Q: How can a small protein grip a surface where exposed hydrophobic side chains lie beside acidic ones that are costly to take out of water?

A: It has to cover the oily patches while leaving the charges solvated or paired. That is the problem posed to a 63-residue minibinder by this target, a bacterial polymerase beta nucleotidyltransferase domain-containing protein.

Q: The target sequence is: MDIGLSLKQLNRIIEALEQFENIKKAIVFGSRAKGNHKNGSDIDIAVIAEELDFRKICQIGSRLDDLDLPYKVDIVDYNAISNKELKEHIDRVGISLFTRIDTKI

The starting binder is: PVNYVEAVKEVEKLRTEEEFEELMEEYMEENFDEDDEEDRLMRKYFYRYMRKLFRLNLWASNN

Computed backbone of the complex, before any changes:
Amino acid sequence: MDIGLSLKQLNRIIEALEQFENIKKAIVFGSRAKGNHKNGSDIDIAVIAEELDFRKICQIGSRLDDLDLPYKVDIVDYNAISNKELKEHIDRVGISLFTRIDTKI
Amino acid sequence: PVNYVEAVKEVEKLRTEEEFEELMEEYMEENFDEDDEEDRLMRKYFYRYMRKLFRLNLWASNN
């Protein structure tokens, strides 16, 4: 399934997220992961990271906004979610953008 | 510093836009200084983050 991004746009998102060393994994979910997005749909990304605080979340959001993509890229902190249905959605339909492999679990 | 993990838990309980906006007003007043430029930026991203979660939580609860 196509998430509606060019390869160039996707690589720019990955490169931006990779600059934050504490992000271990990034996952696209929502309508773009299911393949039923509309034109102009937001891009929803769950990040799995250690030692996030809200200042870091703001920095990530600001960096993604600076990419000047034609869509909003929103992140959620996967480990901070306690809504079981939302976590199960991400687990079920999520498409991994990257996983840091330097420290295999 | 805002305790966003606790804020996430409270947002998960909300069902209406009115409830959401009331909670956000409380968090904004308690945690961010309007005179500080960095805090104004953090308010923007805090609100955006919590609003996304609110909508996702409602969606997940209905599906």

How certain is what follows?

A: All structures and outcomes here are computed predictions, plausible but unverified. Each variant edits the binder and is compared with the baseline, the best design so far.

Q: Binder Phe46, in helix 3, rests against target Phe54. What's the binding outcome of Phe46Ser?

A: No meaningful shift is predicted. Serine still touches Phe54, and binder Ala7, Tyr27 and Met50 join it, perhaps making up for the missing ring.

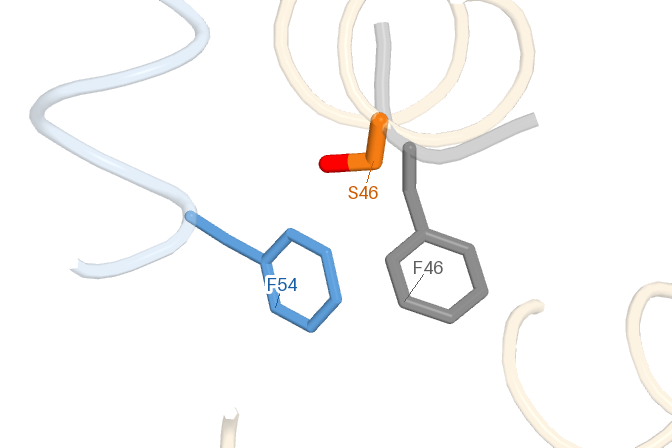
Phe46Ser beside target Phe54, with the old side chain gray, the new one orange and target residues blue. Only one of the repeated predictions is pictured each time, with dashes for its possible hydrogen bonds; the discussion ignores those that don't recur across predictions.

Q: Tyr49, in helix 3, contacts target Phe54, Ile57, Ile75 and Val76 and hydrogen-bonds to Asp77's backbone. Does Tyr49Trp reduce affinity?

A: No, predicted affinity stays as is. Tryptophan trades Val76 and the hydrogen bond for target Cys58 and Gly61, apparently an even exchange.

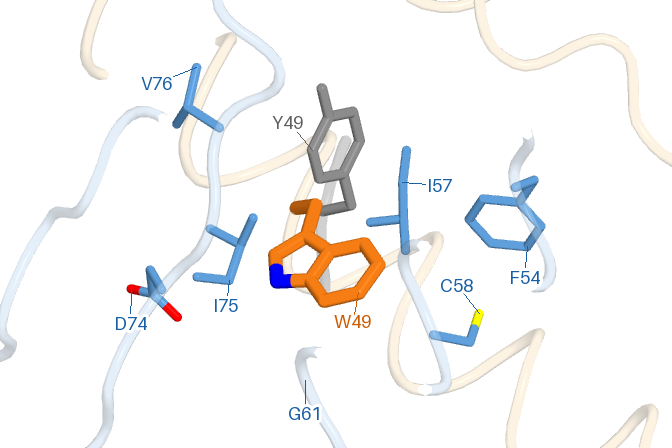
Tyr49Trp among target Phe54, Ile57, Cys58, Gly61, Ile75 and Val76.

Q: Late in helix 3, Asn57 hydrogen-bonds to target Asn83, which binder Ser61 only grazes. Do Asn57Glu and Ser61Asp hurt binding?

A: Yes, they hurt predicted binding. Both positions keep their contacts, though binder Glu12 stops packing against Asn83. Extra negative charge may suit this acidic site poorly.

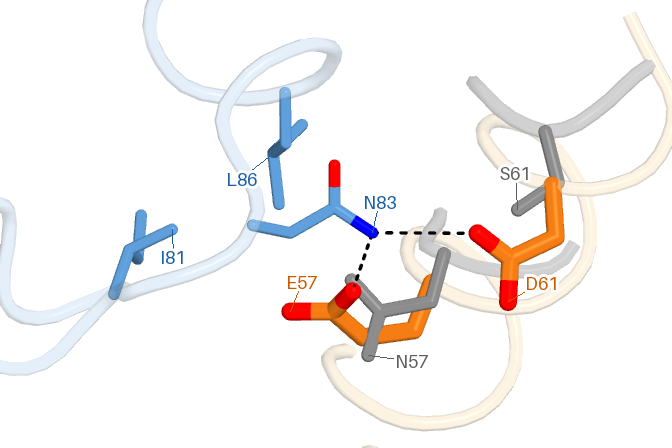
Asn57Glu and Ser61Asp near target Ile81, Asn83 and Leu86.

Q: Glu12, in helix 1, hydrogen-bonds to target loop residues Ser82 and Asn83. What comes of Glu12Thr?

A: No real shift in modelled binding. Threonine only brushes Ser82, so those bonds seem dispensable, or are offset by new hydrophobic contacts elsewhere.

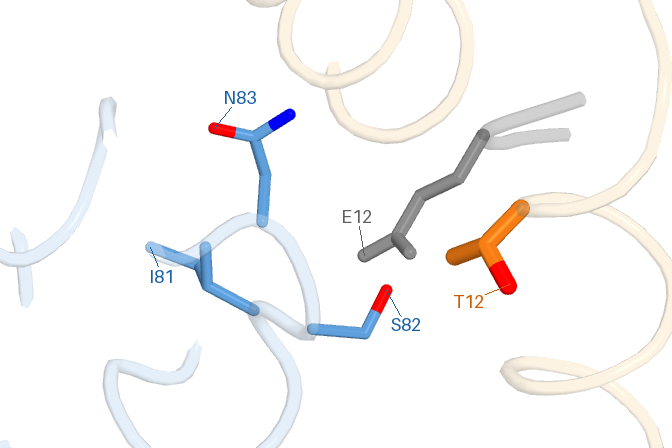
Glu12Thr beside target Ile81, Ser82 and Asn83.

Q: Tyr4, in helix 1, touches target Asp53, Phe54, Ile57 and Ala80 and hydrogen-bonds to Asp77. Binder Glu38, in helix 3, pairs with target Arg55. Do Tyr4His and Glu38Leu reduce affinity?

A: No, computed affinity holds. Histidine keeps the Asp77 bond and much of the packing. Leucine loses the salt bridge, which appears nonessential here.

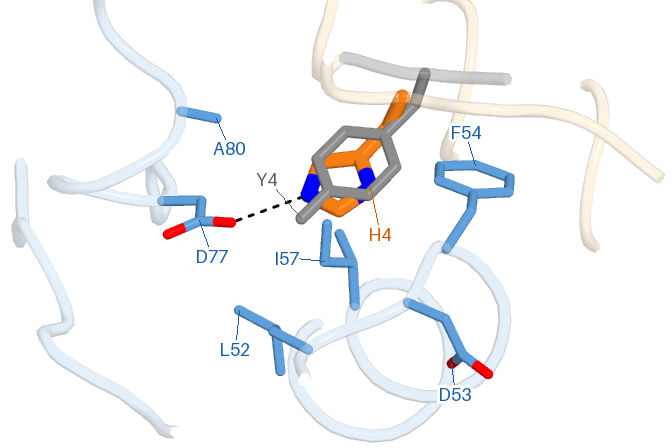
Tyr4His among target Asp53, Phe54, Ile57, Asp77 and Ala80.

Q: Arg48, in helix 3, forms salt bridges with target Asp65 and Asp74 and bonds to Val73's backbone. Does Arg48Lys, with Phe46Ile beside target Phe54, hurt binding?

A: No, predicted binding is essentially unchanged. Isoleucine still meets Phe54, while lysine keeps only the Asp65 bridge. A positive charge there may be enough.

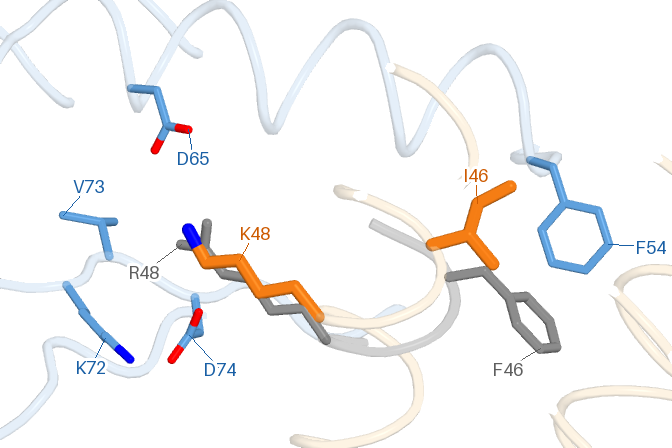
Arg48Lys and Phe46Ile with target Phe54, Asp65, Val73 and Asp74.

Q: Lys52, in helix 3, pairs with target Asp42, Asp44 and Asp74. What's the outcome of Lys52Arg?

A: No meaningful shift is expected. Arginine bridges only to Asp44 and lies against Asp74. A new bridge from binder Lys44 to target Asp65 may compensate.

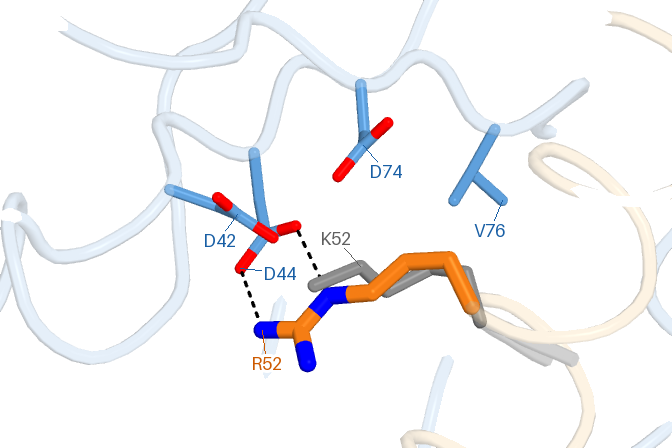
Lys52Arg near target Asp42, Asp44, Asp74 and Val76.

Q: Does Asn57Phe, replacing a hydrogen-bond partner of target Asn83, reduce affinity?

A: No, it raises predicted affinity. The ring lies against Asn83 and reaches target Leu86, and covering that hydrophobic side chain probably outweighs the lost bond. This variant becomes the baseline.

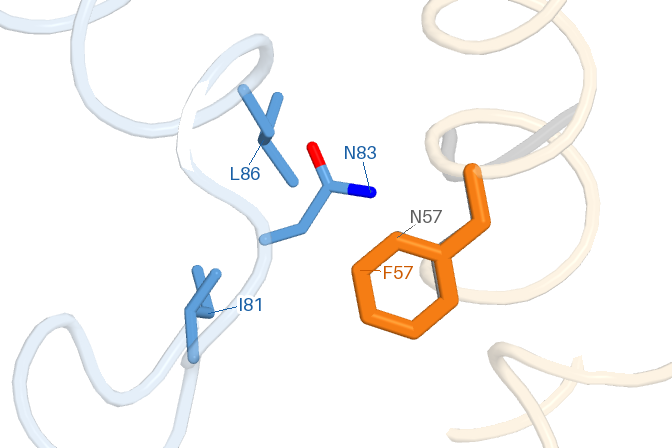
Asn57Phe beside target Ile81, Asn83 and Leu86.

Q: Binder Phe57 now covers target Asn83 and Leu86, while binder Arg48 holds its two aspartates. Do Arg48Ser and Phe57Tyr hurt binding?

A: Yes, modelled binding suffers. Tyrosine keeps both ring contacts, whereas serine loses the salt bridges and backbone bond. That makes serine the likelier cause, though neither edit is isolated.

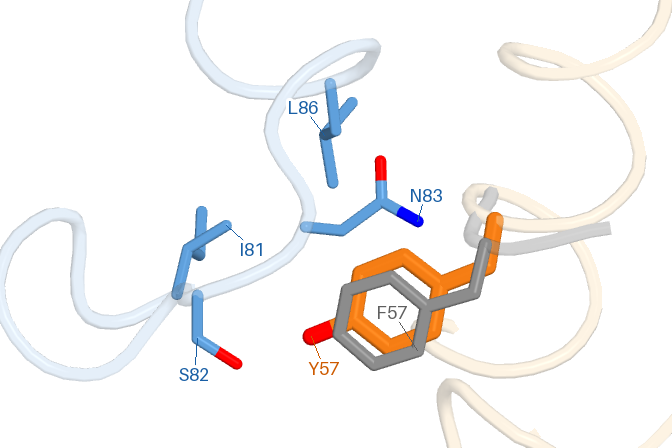
Phe57Tyr near target Ile81, Ser82, Asn83 and Leu86.

Q: Val2, in the binder's opening loop, leans on target Phe54. What's the binding outcome of Val2Tyr?

A: A large predicted reduction. Tyrosine finds no stable contact, and contacts along helix 3 rearrange. The ring may be too bulky for valine's place.

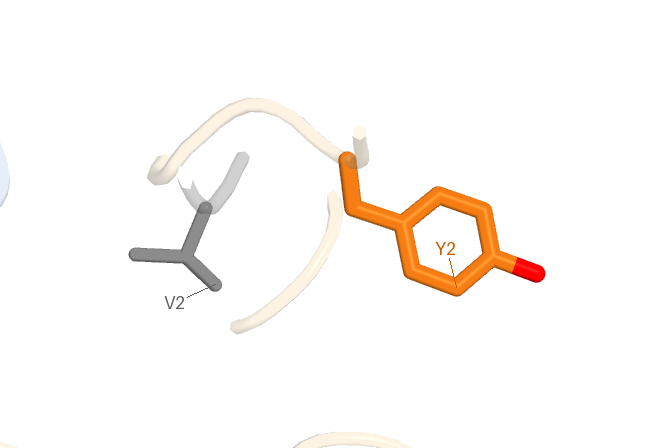
Val2Tyr, with the old binder laid onto the new pose and no target residue close enough to draw.

Q: Binder loop residue Phe32 skims target Phe54. Does Phe32Val, with Arg48Glu at the bridges to target Asp65 and Asp74, reduce affinity?

A: Yes, it reduces computed affinity. Neither new residue holds a steady contact. Placing an acid where a cation served two aspartates is the more plausible cause.

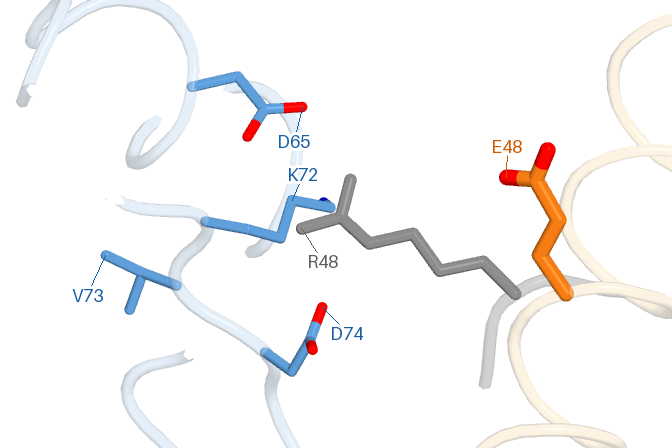
Arg48Glu with target Asp65, Lys72, Val73 and Asp74.

Q: In this baseline, binder Lys52 bridges target Asp44 and Asp74, and Ala60, late in helix 3, hardly reaches target Asn83, Glu85 and Leu86. Do Lys52Asn and Ala60Val hurt binding?

A: No, they are predicted to help. Asparagine hydrogen-bonds to Asp44 and touches Asp74, while valine settles against Glu85 and Leu86. Fuller packing and a lower cost of shedding water could both contribute. Both edits enter the baseline.

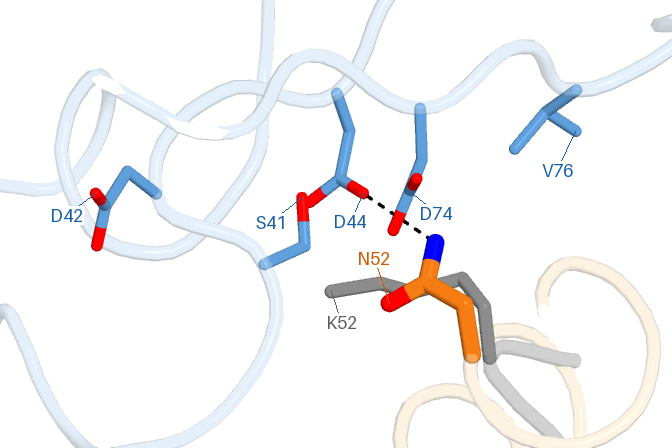
Lys52Asn among target Ser41, Asp42, Asp44, Asp74 and Val76.

Q: Tyr45, in helix 3, lies across target Cys58, Gly61 and Ser62, hydrogen-bonding to Asp65 and Ser62's backbone. What comes of Tyr45His, with Phe46Tyr beside target Phe54?

A: A large drop in predicted binding. Histidine loses Gly61 and both hydrogen bonds, while the new tyrosine adds Cys58. A smaller ring may cover this target helix poorly, or the added hydroxyl may disturb packing around Phe54.

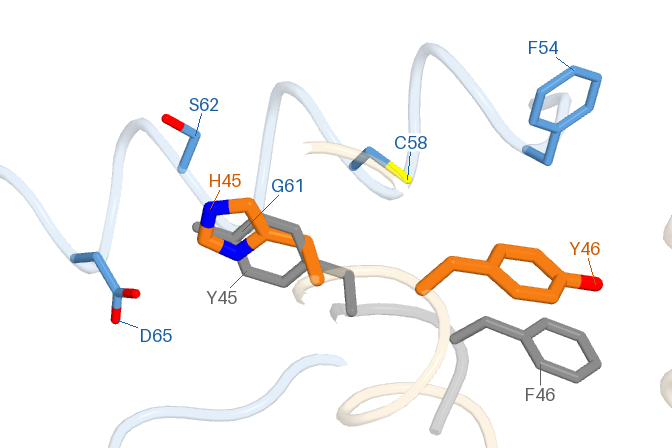
Tyr45His and Phe46Tyr with target Phe54, Cys58, Gly61, Ser62 and Asp65.

Q: Does Tyr45Phe, removing only the hydroxyl from that same residue, reduce affinity?

A: No, expected affinity is about the same. The hydrogen bonds go, but the ring keeps its packing and adds target Phe54. Coverage seems to matter more than the hydroxyl.

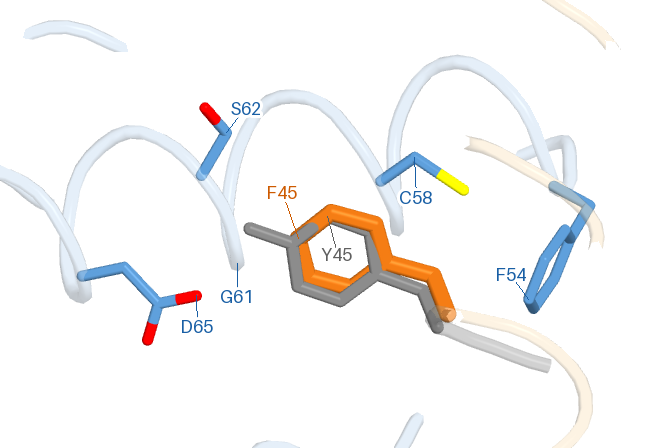
Tyr45Phe against target Phe54, Cys58, Gly61, Ser62 and Asp65.

Q: Binder Tyr49 now touches target Ile57, Asp74 and Ile75, and binder Asn52 bonds to target Asp44. Do Tyr49Ile and Asn52Lys hurt binding?

A: Yes, predicted binding weakens. Isoleucine reaches only target Phe54, while lysine regains bridges to Asp44 and Asp74. Losing the ring's reach to the target strand may be costly, but either edit could be responsible.

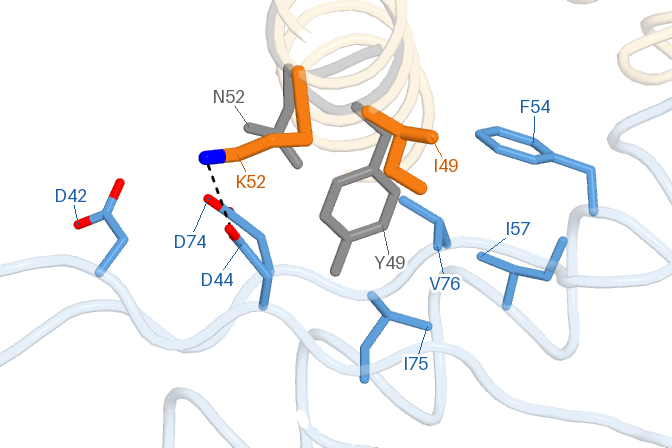
Asn52Lys and Tyr49Ile with target Asp44, Phe54, Ile57, Asp74 and Ile75.

Q: Binder Tyr4 sits against target Phe54, Ile57, Asp77 and Ala80. What's the outcome of Tyr4Phe, with Asn52Lys beside target Asp44?

A: A large computed reduction in binding. Phenylalanine loses Asp77 and Ala80, while lysine bridges target Asp42, Asp44 and Asp74. More salt bridges need not mean a better design, perhaps because charges must shed water to pair.

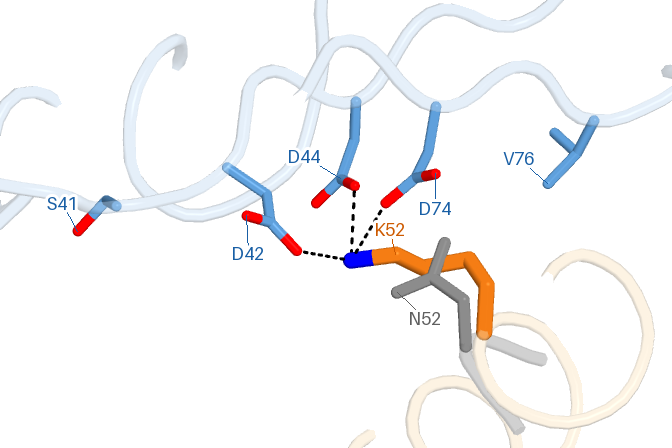
Asn52Lys among target Ser41, Asp42, Asp44, Asp74 and Val76.

Q: Binder Arg48 still engages target Asp65, Asp74 and Val73. Does Arg48Met hurt binding?

A: Yes, predicted binding falls sharply. Methionine is long but uncharged and makes no lasting contact. Since lysine is tolerated and the serine and glutamate variants fare worse, positive charge is probably what counts.

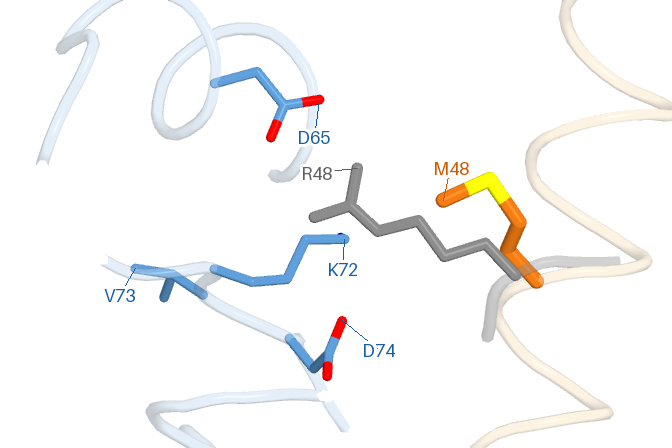
Arg48Met near target Asp65, Lys72, Val73 and Asp74.

Q: Binder Val2 touches target Phe54, and binder Glu12 bonds to target Asn83. Do Val2Ile and Glu12Lys reduce affinity?

A: Yes, modelled affinity drops. Isoleucine keeps Phe54, and lysine touches Asn83 and bonds to target Ser82's backbone. These similar contacts leave the loss unexplained.

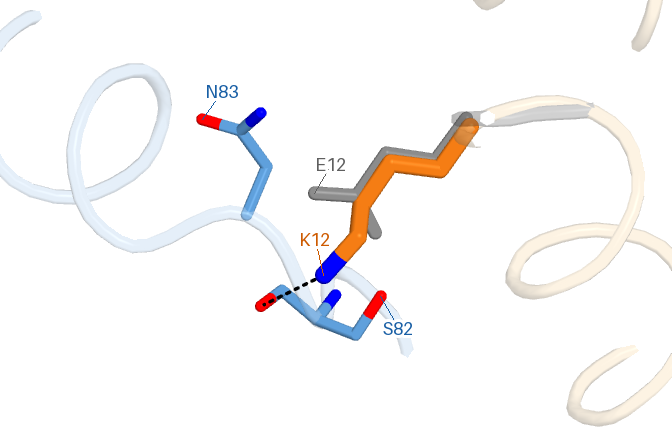
Glu12Lys beside target Ser82 and Asn83.

Q: Binder Tyr4 reaches target Asp77 and Ala80, and binder Tyr45 bonds to target Ser62 and Asp65. What's the binding outcome of Tyr4Phe with Tyr45Phe?

A: A predicted reduction. Both rings stay packed, but Phe4 loses Asp77 and Ala80, and Phe45 its hydrogen bonds. Since Tyr45Phe alone is neutral, suspicion falls on position 4, where a polar ring, tyrosine or histidine, seems to suit Asp77.

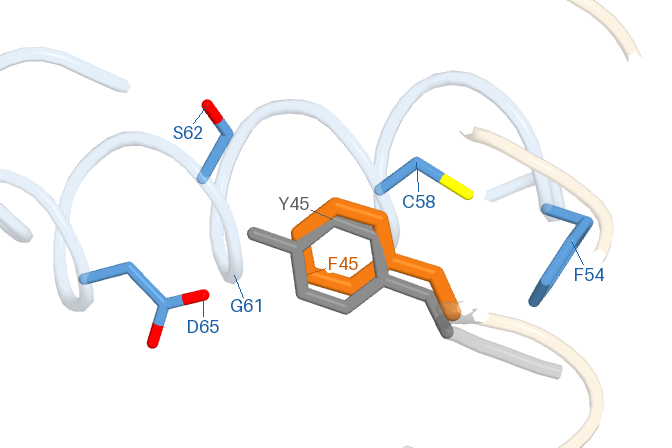
Tyr45Phe with target Phe54, Cys58, Gly61, Ser62 and Asp65.

Q: Which design comes out best overall?

A: The one carrying Lys52Asn, Asn57Phe and Ala60Val, which is predicted to bind far better than the start, with a confidently modelled interface.

Its sequence is: PVNYVEAVKEVEKLRTEEEFEELMEEYMEENFDEDDEEDRLMRKYFYRYMRNLFRLFLWVSNN

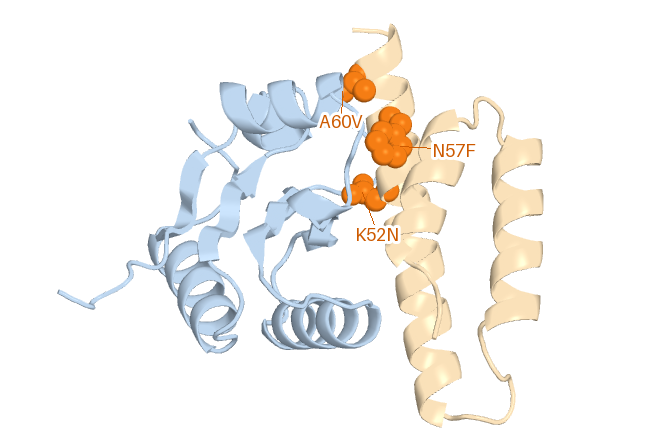
The final complex, with the target pale blue, the binder pale orange and side chains that differ from the start as orange spheres.

Q: What does this target want from a binder?

A: The predictions favor an interface carried mainly by helix 3. Binder position 48 needs a cation facing target Asp65 and Asp74, flanked by tyrosine or phenylalanine at 45 and a large aromatic at 49. Further along, they favor hydrophobic cover for target Leu86 from binder Phe57, and the pairing of binder Val60 with neutral Asn52, whose separate contributions are unknown. Near the binder's N-terminus, they favor a compact valine at 2 against target Phe54 and a polar aromatic at 4 beside target Asp77.

They argue against removing the charge at 48 or putting a bulky ring at 2. Less certainly, because the evidence comes from paired edits, they also disfavor acids at 57 and 61, histidine at 45 alongside tyrosine at 46, isoleucine at 49, phenylalanine at 4 and a return to lysine at 52.